The target was ribonuclease K3 from the pig (Sus scrofa), a member of the ribonuclease A family. The site combined its N-terminus with parts of neighbouring helices, strands and loops, and was covered by a helical minibinder of 89 residues.

Target sequence: IPKNLTRAQWFTIQHIQPSPLQCNKAMNSVNNYTWHCKPQNTFLHDSFQDVATACNLPNITCKNGQNNCHQSAKPVSLTQCSFTGGNYPNCRYKDAAQYKFFIVACDPPQKGDPPYPFVPVHLDKII

Starting binder sequence: SIVKELEEEIYDVGKDTGKSITKYFEKKWLTDKQYIRFKRLVSAVEQDFEKAPRTEKALRKILKKAEKLLKKLNKVAAKNKKALKKANQ

All structures and effects on binding were predicted by computation, and none was measured.

In the starting model, the binder's first helix placed Glu8, Tyr11 and Asp12 at the target's N-terminus, Lys15 and Lys19 against target Trp35, and Thr22 and Phe25 beside target Asn87. Its second helix ran past target Phe83, His36 and Pro39 to His122, where binder Glu50 formed a network of hydrogen bonds. Each mutant was compared with the template, meaning the best design up to that point. All substitutions were in the binder.

## Mutant 1

Tyr11Trp, Val42Phe and Pro53Leu together scored far below the template. Binder Tyr11 had rested on target Ile1, Pro2 and Lys3 and hydrogen-bonded to the Tyr33 backbone. Tryptophan, which lacks the hydroxyl, lost that bond and shifted toward target Trp10 and Thr34. The other new side chains kept their predecessors' partners. Disruption at the target's N-terminus was a plausible cause, although no substitution was isolated.

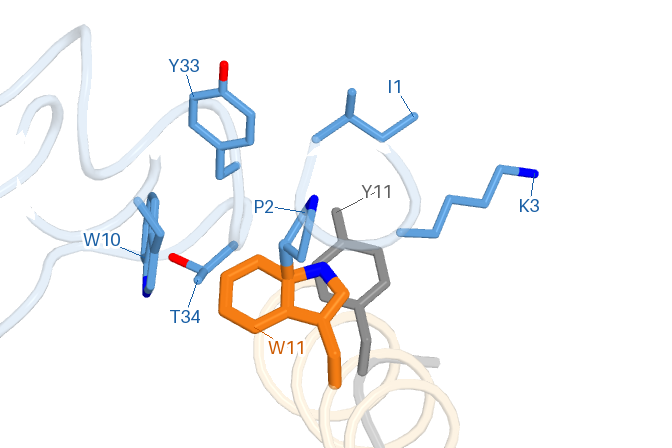
Tyr11Trp near target Ile1, Pro2, Lys3, Trp10, Tyr33 and Thr34, with the old side chain gray, the new one orange and target residues blue. Each close-up shows one of several predicted models, with close polar atoms joined by dashes; the discussion ignores those that don't recur across predictions.

## Mutant 2

The combination of Gly18Asp, Tyr35Ser and Glu50Trp probably scored below the template. The binder adopted a different pose, in which Asp18 reached target Pro2 and Lys3, Ser35 lay against target Trp35, and Trp50 met target Asn64 and His122. With the whole interface rearranged, little could be inferred about any one position.

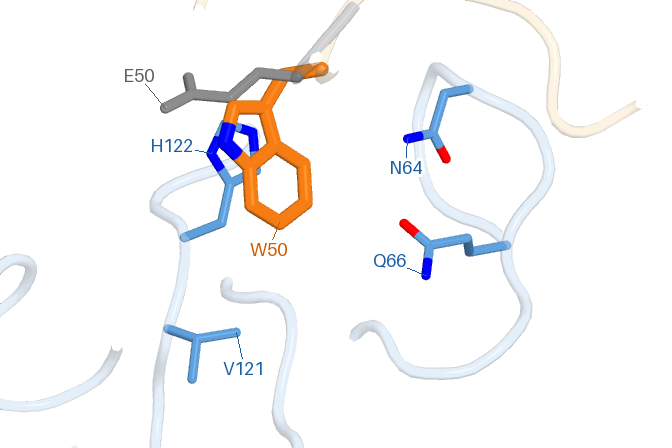
Glu50Trp near target Asn64, Gln66, Val121 and His122, with the old binder superimposed on the new pose.

## Mutant 3

With Phe25Gln and Val42Asn, the design fell far below the template. Binder Gln25 still leaned on target Asn87, while binder Asn42 replaced valine's nonpolar contact with target His36 by a hydrogen bond. Binder Glu8 parted from target Lys3. These modest changes did not explain so large a drop.

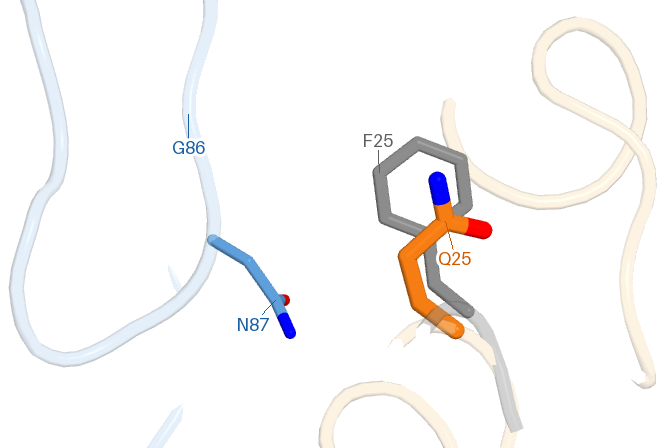
Phe25Gln beside target Gly86 and Asn87.

## Mutant 4

A mutant carrying Tyr35Trp, Ser43Asp and Gln47Tyr scored far below the template. The new tryptophan stayed against target Phe83 but lacked tyrosine's hydrogen bonds to target Gly86 and Asn87. Binder Asp43 set a charge against the nonpolar ring of target Pro39. Either change may have been costly, and new contacts of binder Tyr47 with target His122 and binder Lys51 with target Asp124 evidently did not compensate.

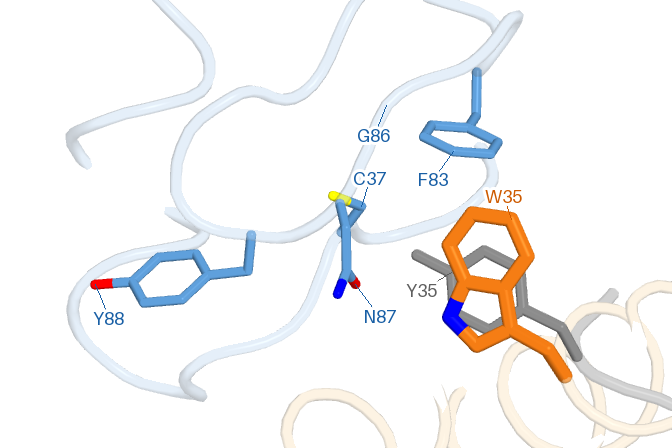
Tyr35Trp among target Cys37, Phe83, Gly86, Asn87 and Tyr88.

## Mutant 5

On its own, Tyr35Asn scored below the template. Tyrosine had laid its ring against target Phe83 and Asn87 while hydrogen-bonding to Asn87 and the Gly86 backbone. Asparagine made no stable contact with the target. It can form hydrogen bonds, but was probably too short to reach these partners.

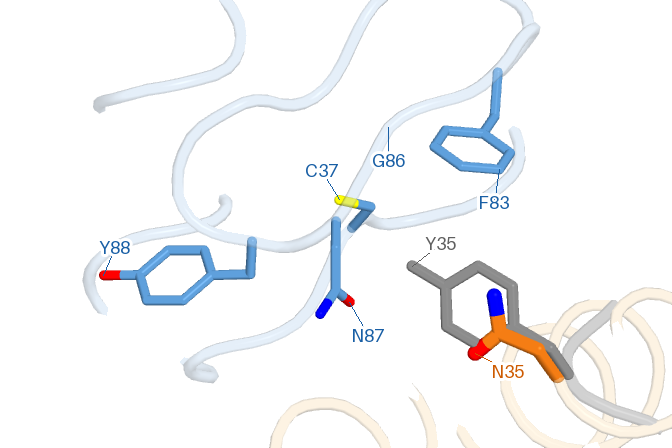
Tyr35Asn with target Phe83, Gly86 and Asn87.

## Mutant 6

Arg40Phe raised the score above that of the template. Arginine had only grazed target Pro39, whereas phenylalanine settled against both Pro39 and Gln40. The adjacent binder Lys39 also gained contact with target Pro39 and a hydrogen bond to the Cys37 backbone. A hydrophobic side chain presumably suited the proline ring better than a flexible, charged one. This mutant became the template.

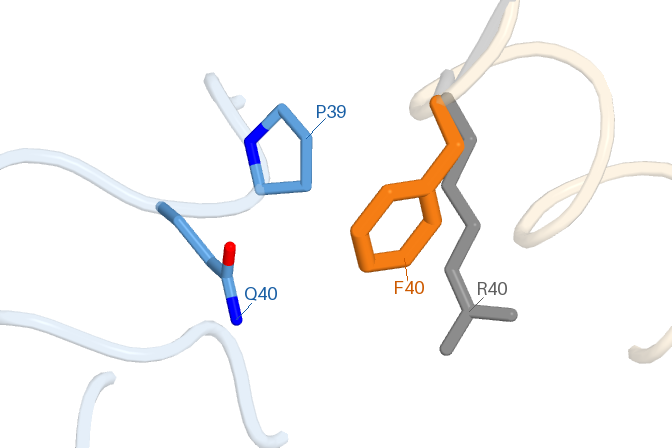
Arg40Phe beside target Pro39 and Gln40.

## Mutant 7

Phe25Tyr scored about level with the template and was not retained. Either ring rested on target Asn87, and the added hydroxyl found no partner on the target. Binder Lys15, Val42 and Phe49 lost contacts without an evident net cost.

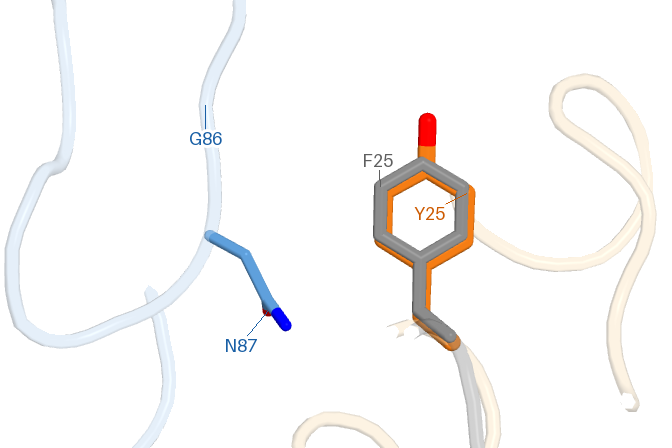
Phe25Tyr next to target Gly86 and Asn87.

## Mutant 8

Together, Tyr35Gln, Phe40Arg and Lys51Thr scored below the template. Binder Gln35 preserved the hydrogen bonds to target Gly86 and Asn87 but not the ring's contact with Phe83. The return to arginine gave up target Gln40, and binder Thr51 hydrogen-bonded to target Asn64. Loss of aromatic packing could explain the decline, but the individual contributions were not separable.

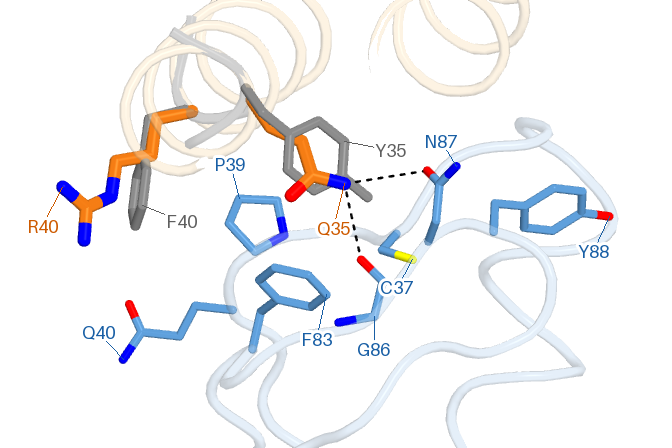
Tyr35Gln and Phe40Arg with target Pro39, Gln40, Phe83, Gly86 and Asn87.

## Mutant 9

The pair Phe40Leu and Lys51Ala scored above the template. Leucine maintained a hydrophobic contact with target Pro39, though not with Gln40. Binder Lys51 had lain along target Asn64 and His122; alanine still touched His122, and its backbone hydrogen-bonded to Asn64. The smaller side chain may have let the backbone approach, but the gain could have come from either substitution. Both were carried forward.

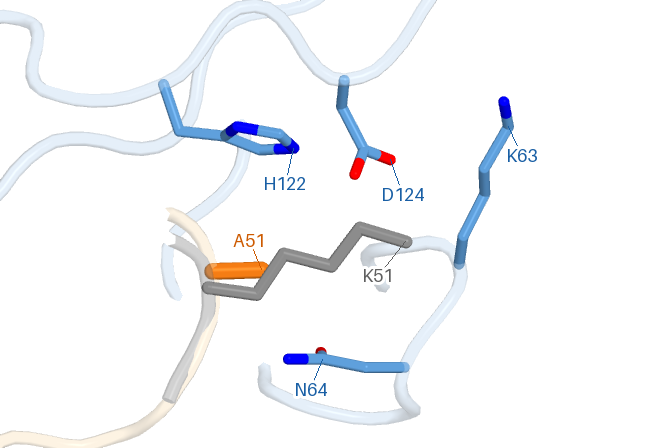
Lys51Ala among target Lys63, Asn64, His122 and Asp124.

## Mutant 10

Glu50Asp left the score essentially unchanged. The shorter acid lost the hydrogen bonds to target Trp10 and His122, but kept the one to Gln14, the backbone bond to Arg7 and the packing against His122. The full glutamate network therefore appeared dispensable. The template kept Glu50.

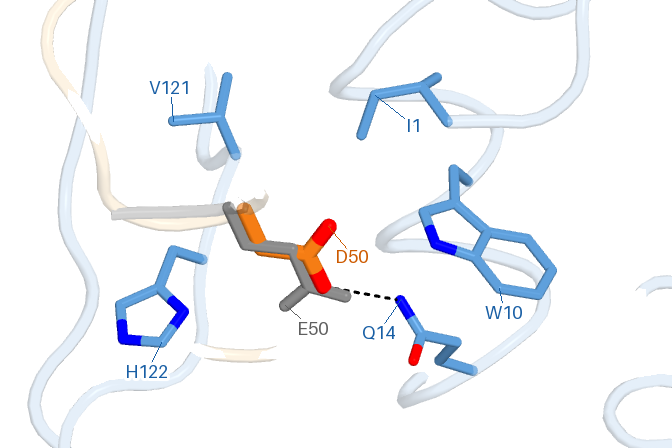
Glu50Asp near target Trp10, Gln14 and His122.

## Mutant 11

The Arg54Met mutant scored on a par with the template and was not adopted. In the loop after the binder's second helix, methionine preserved the contact with target Arg7 while removing a nearby positive charge. The repulsion between the arginines had probably been minor, perhaps because solvent could screen it.

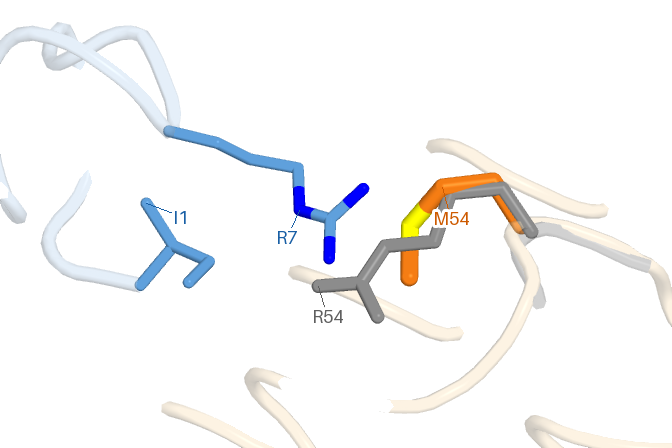
Arg54Met beside target Ile1 and Arg7.

## Mutant 12

Introduced alone, Glu50Trp scored below the template. The indole spread over target Ile1, Pro2, Arg7, Trp10 and His122, but every hydrogen bond from this position to the target disappeared, including the backbone bond to Arg7. Broader packing apparently could not replace polar pairing in this part of the site.

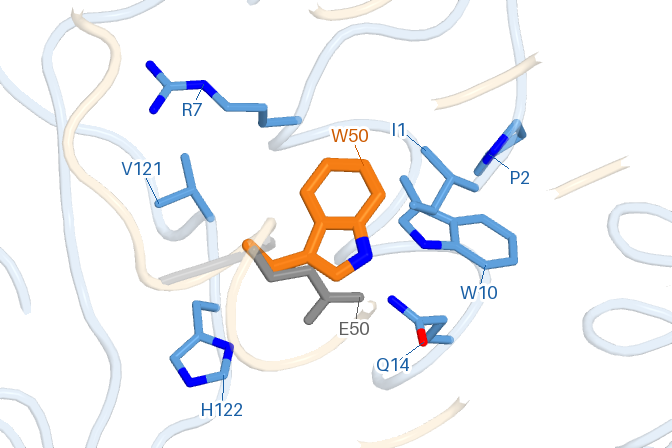
Glu50Trp among target Ile1, Pro2, Arg7, Trp10, Gln14 and His122.

## Mutant 13

Ile36Phe combined with Glu50Thr roughly matched the template. Phenylalanine met target Phe83, as isoleucine had. Threonine kept hydrogen bonds to target Arg7 and His122 but lost those to Gln14 and Trp10, the latter now bonding to binder Glu46. A small polar residue again seemed adequate at position 50. Neither substitution was kept.

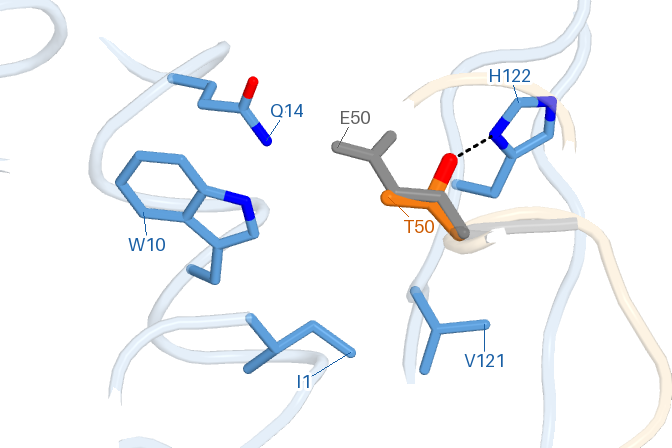
Glu50Thr with target Trp10, Gln14 and His122.

## Mutant 14

With Glu8Asp, Lys39Leu and Val42Ile, the design scored above the template. Binder Leu39 traded lysine's hydrogen bond to the target Cys37 backbone for packing against His36 and Cys37, while staying on Phe83. Binder Asp8 and Ile42 engaged target Lys3 and His36, respectively, which their predecessors had only brushed in the template. Closer nonpolar packing around target His36 may have helped, although no substitution was tested alone. All three entered the template.

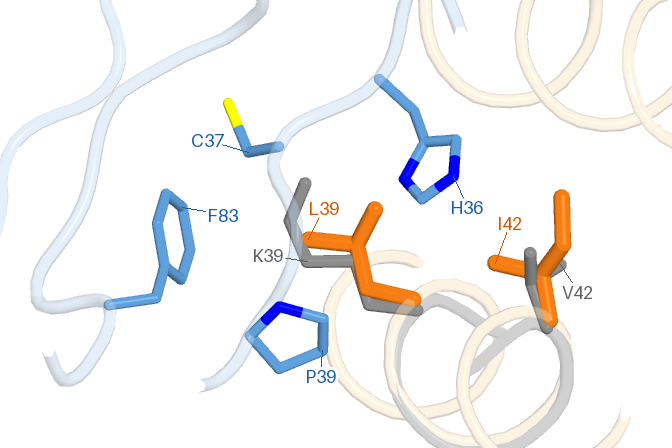
Lys39Leu and Val42Ile with target His36, Cys37, Pro39 and Phe83.

## Mutant 15

Thr22Ser made no appreciable difference to the score and was not carried forward. Serine retained the hydroxyl and the hydrogen bonds to target Trp35 and Asn87 but, lacking the methyl group, no longer touched Tyr88. The binder's contacts with target Lys3 also lapsed, including the Asp12 salt bridge, which suggested that they contributed little.

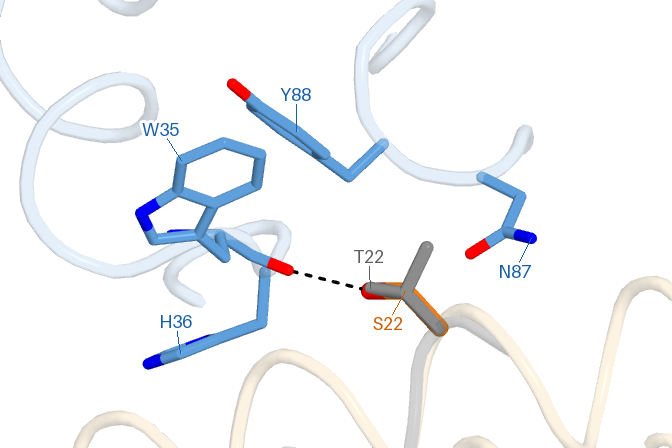
Thr22Ser near target Trp35, His36, Asn87 and Tyr88.

## Mutant 16

The set Lys19Ile, Phe25Asn and Glu46Tyr scored much like the template, which remained in place. Isoleucine took over lysine's contact with target Trp35, and asparagine added a hydrogen bond to target Asn87. Tyrosine exchanged glutamate's hydrogen bond to target His36 for packing on Thr34 and His36. These positions were either tolerant or had offsetting effects.

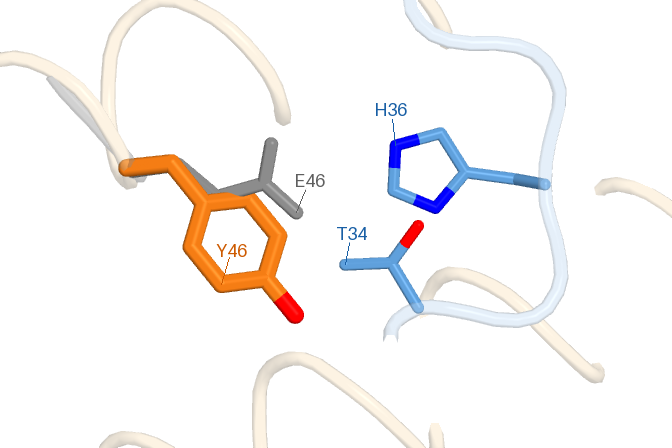
Glu46Tyr beside target Thr34 and His36.

## Mutant 17

Phe25Lys, Leu39Phe and Pro53Thr brought the score below that of the template. Binder Phe39 touched target Pro39 and Phe83 but lost leucine's contacts with His36 and Cys37, and binder Tyr35 came away from target Phe83. Binder Lys25 stayed on target Asn87, and binder Thr53 hydrogen-bonded to target Gln66. The larger ring at position 39 may have fitted poorly, though the other substitutions could have contributed.

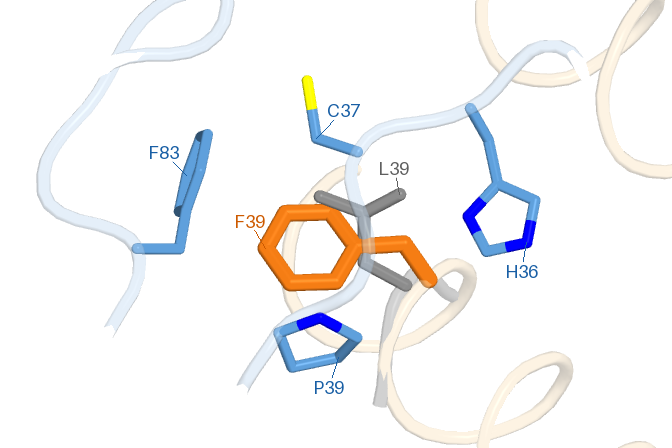
Leu39Phe among target His36, Cys37, Pro39 and Phe83.

## Mutant 18

Thr22Leu scored slightly below the template. Leucine kept the contact with target Tyr88 and the backbone hydrogen bond to Asn87, but had no hydroxyl to offer the target Trp35 backbone. Since serine had been tolerated, the small penalty probably reflected that missing bond.

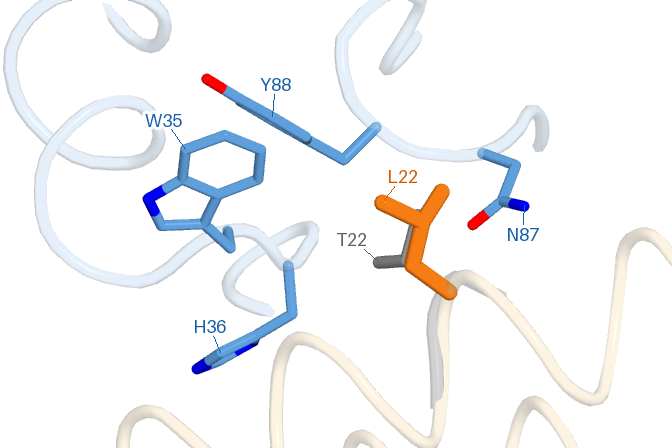
Thr22Leu with target Trp35, His36, Asn87 and Tyr88.

## Mutant 19

Ile42Asn scored about the same as the template and was not retained. A hydrogen bond to target His36 replaced isoleucine's packing, while binder Glu46 lost its own bond to that histidine. Asparagine was thus acceptable here, so the large drop in mutant 3 may have depended on Phe25Gln or on the earlier template.

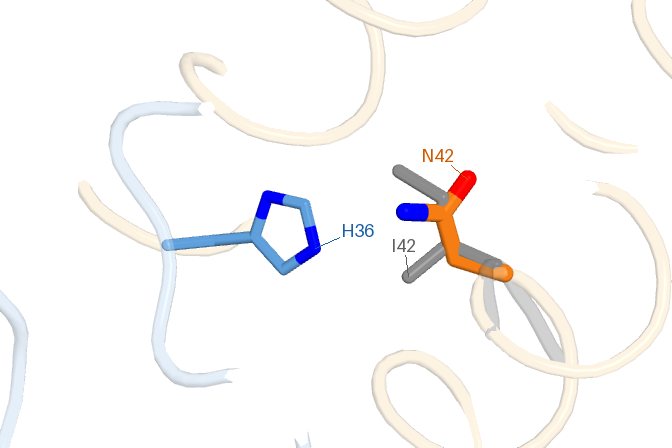
Ile42Asn next to target His36.

## Final design and target preferences

The best design was mutant 14, which scored far above the starting binder and had a confidently predicted interface. It differed from the start by Glu8Asp, Lys39Leu, Arg40Leu, Val42Ile and Lys51Ala.

Final binder sequence: SIVKELEDEIYDVGKDTGKSITKYFEKKWLTDKQYIRFLLLISAVEQDFEAAPRTEKALRKILKKAEKLLKKLNKVAAKNKKALKKANQ

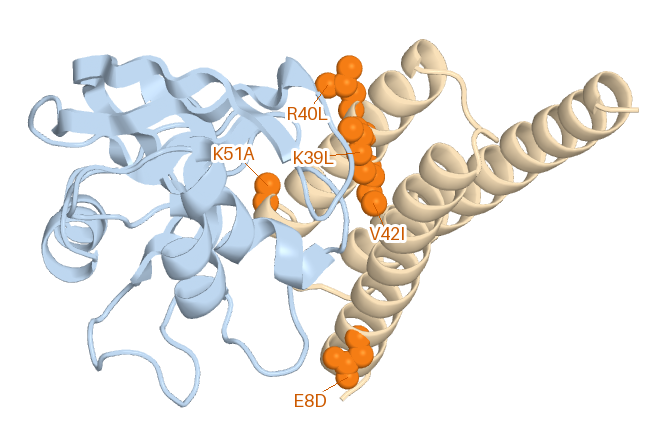
The final complex, with the target pale blue, the binder pale orange and side chains that differ from the start as orange spheres.

The predictions favored a second helix that presented nonpolar side chains to target His36, Cys37, Pro39 and Phe83, with hydrogen bonds on either side. Binder position 35 was best served by tyrosine, which combined a ring for target Phe83 with a hydroxyl for the adjacent loop. Position 40 preferred a hydrophobic residue to arginine, the only gain traced to a single substitution. Leucine at 39 and alanine at 51 belonged to favorable combinations, as did aspartate at 8 and isoleucine at 42, although position 42 also accepted asparagine.

At the polar contacts, the models favored glutamate or a smaller hydrogen-bonding residue at binder position 50, facing target Arg7, Gln14 and His122, and mildly preferred threonine or serine at 22. Adding a hydroxyl at 25 or removing the charge at 54 brought no predicted benefit. The changes to avoid were replacement of Tyr35, tryptophan at 50 and, to a lesser degree, loss of the hydroxyl at 22. Tryptophan at 11, glutamine at 25, phenylalanine at 39 and aspartate at 43 were also suspect, but were seen only alongside other substitutions.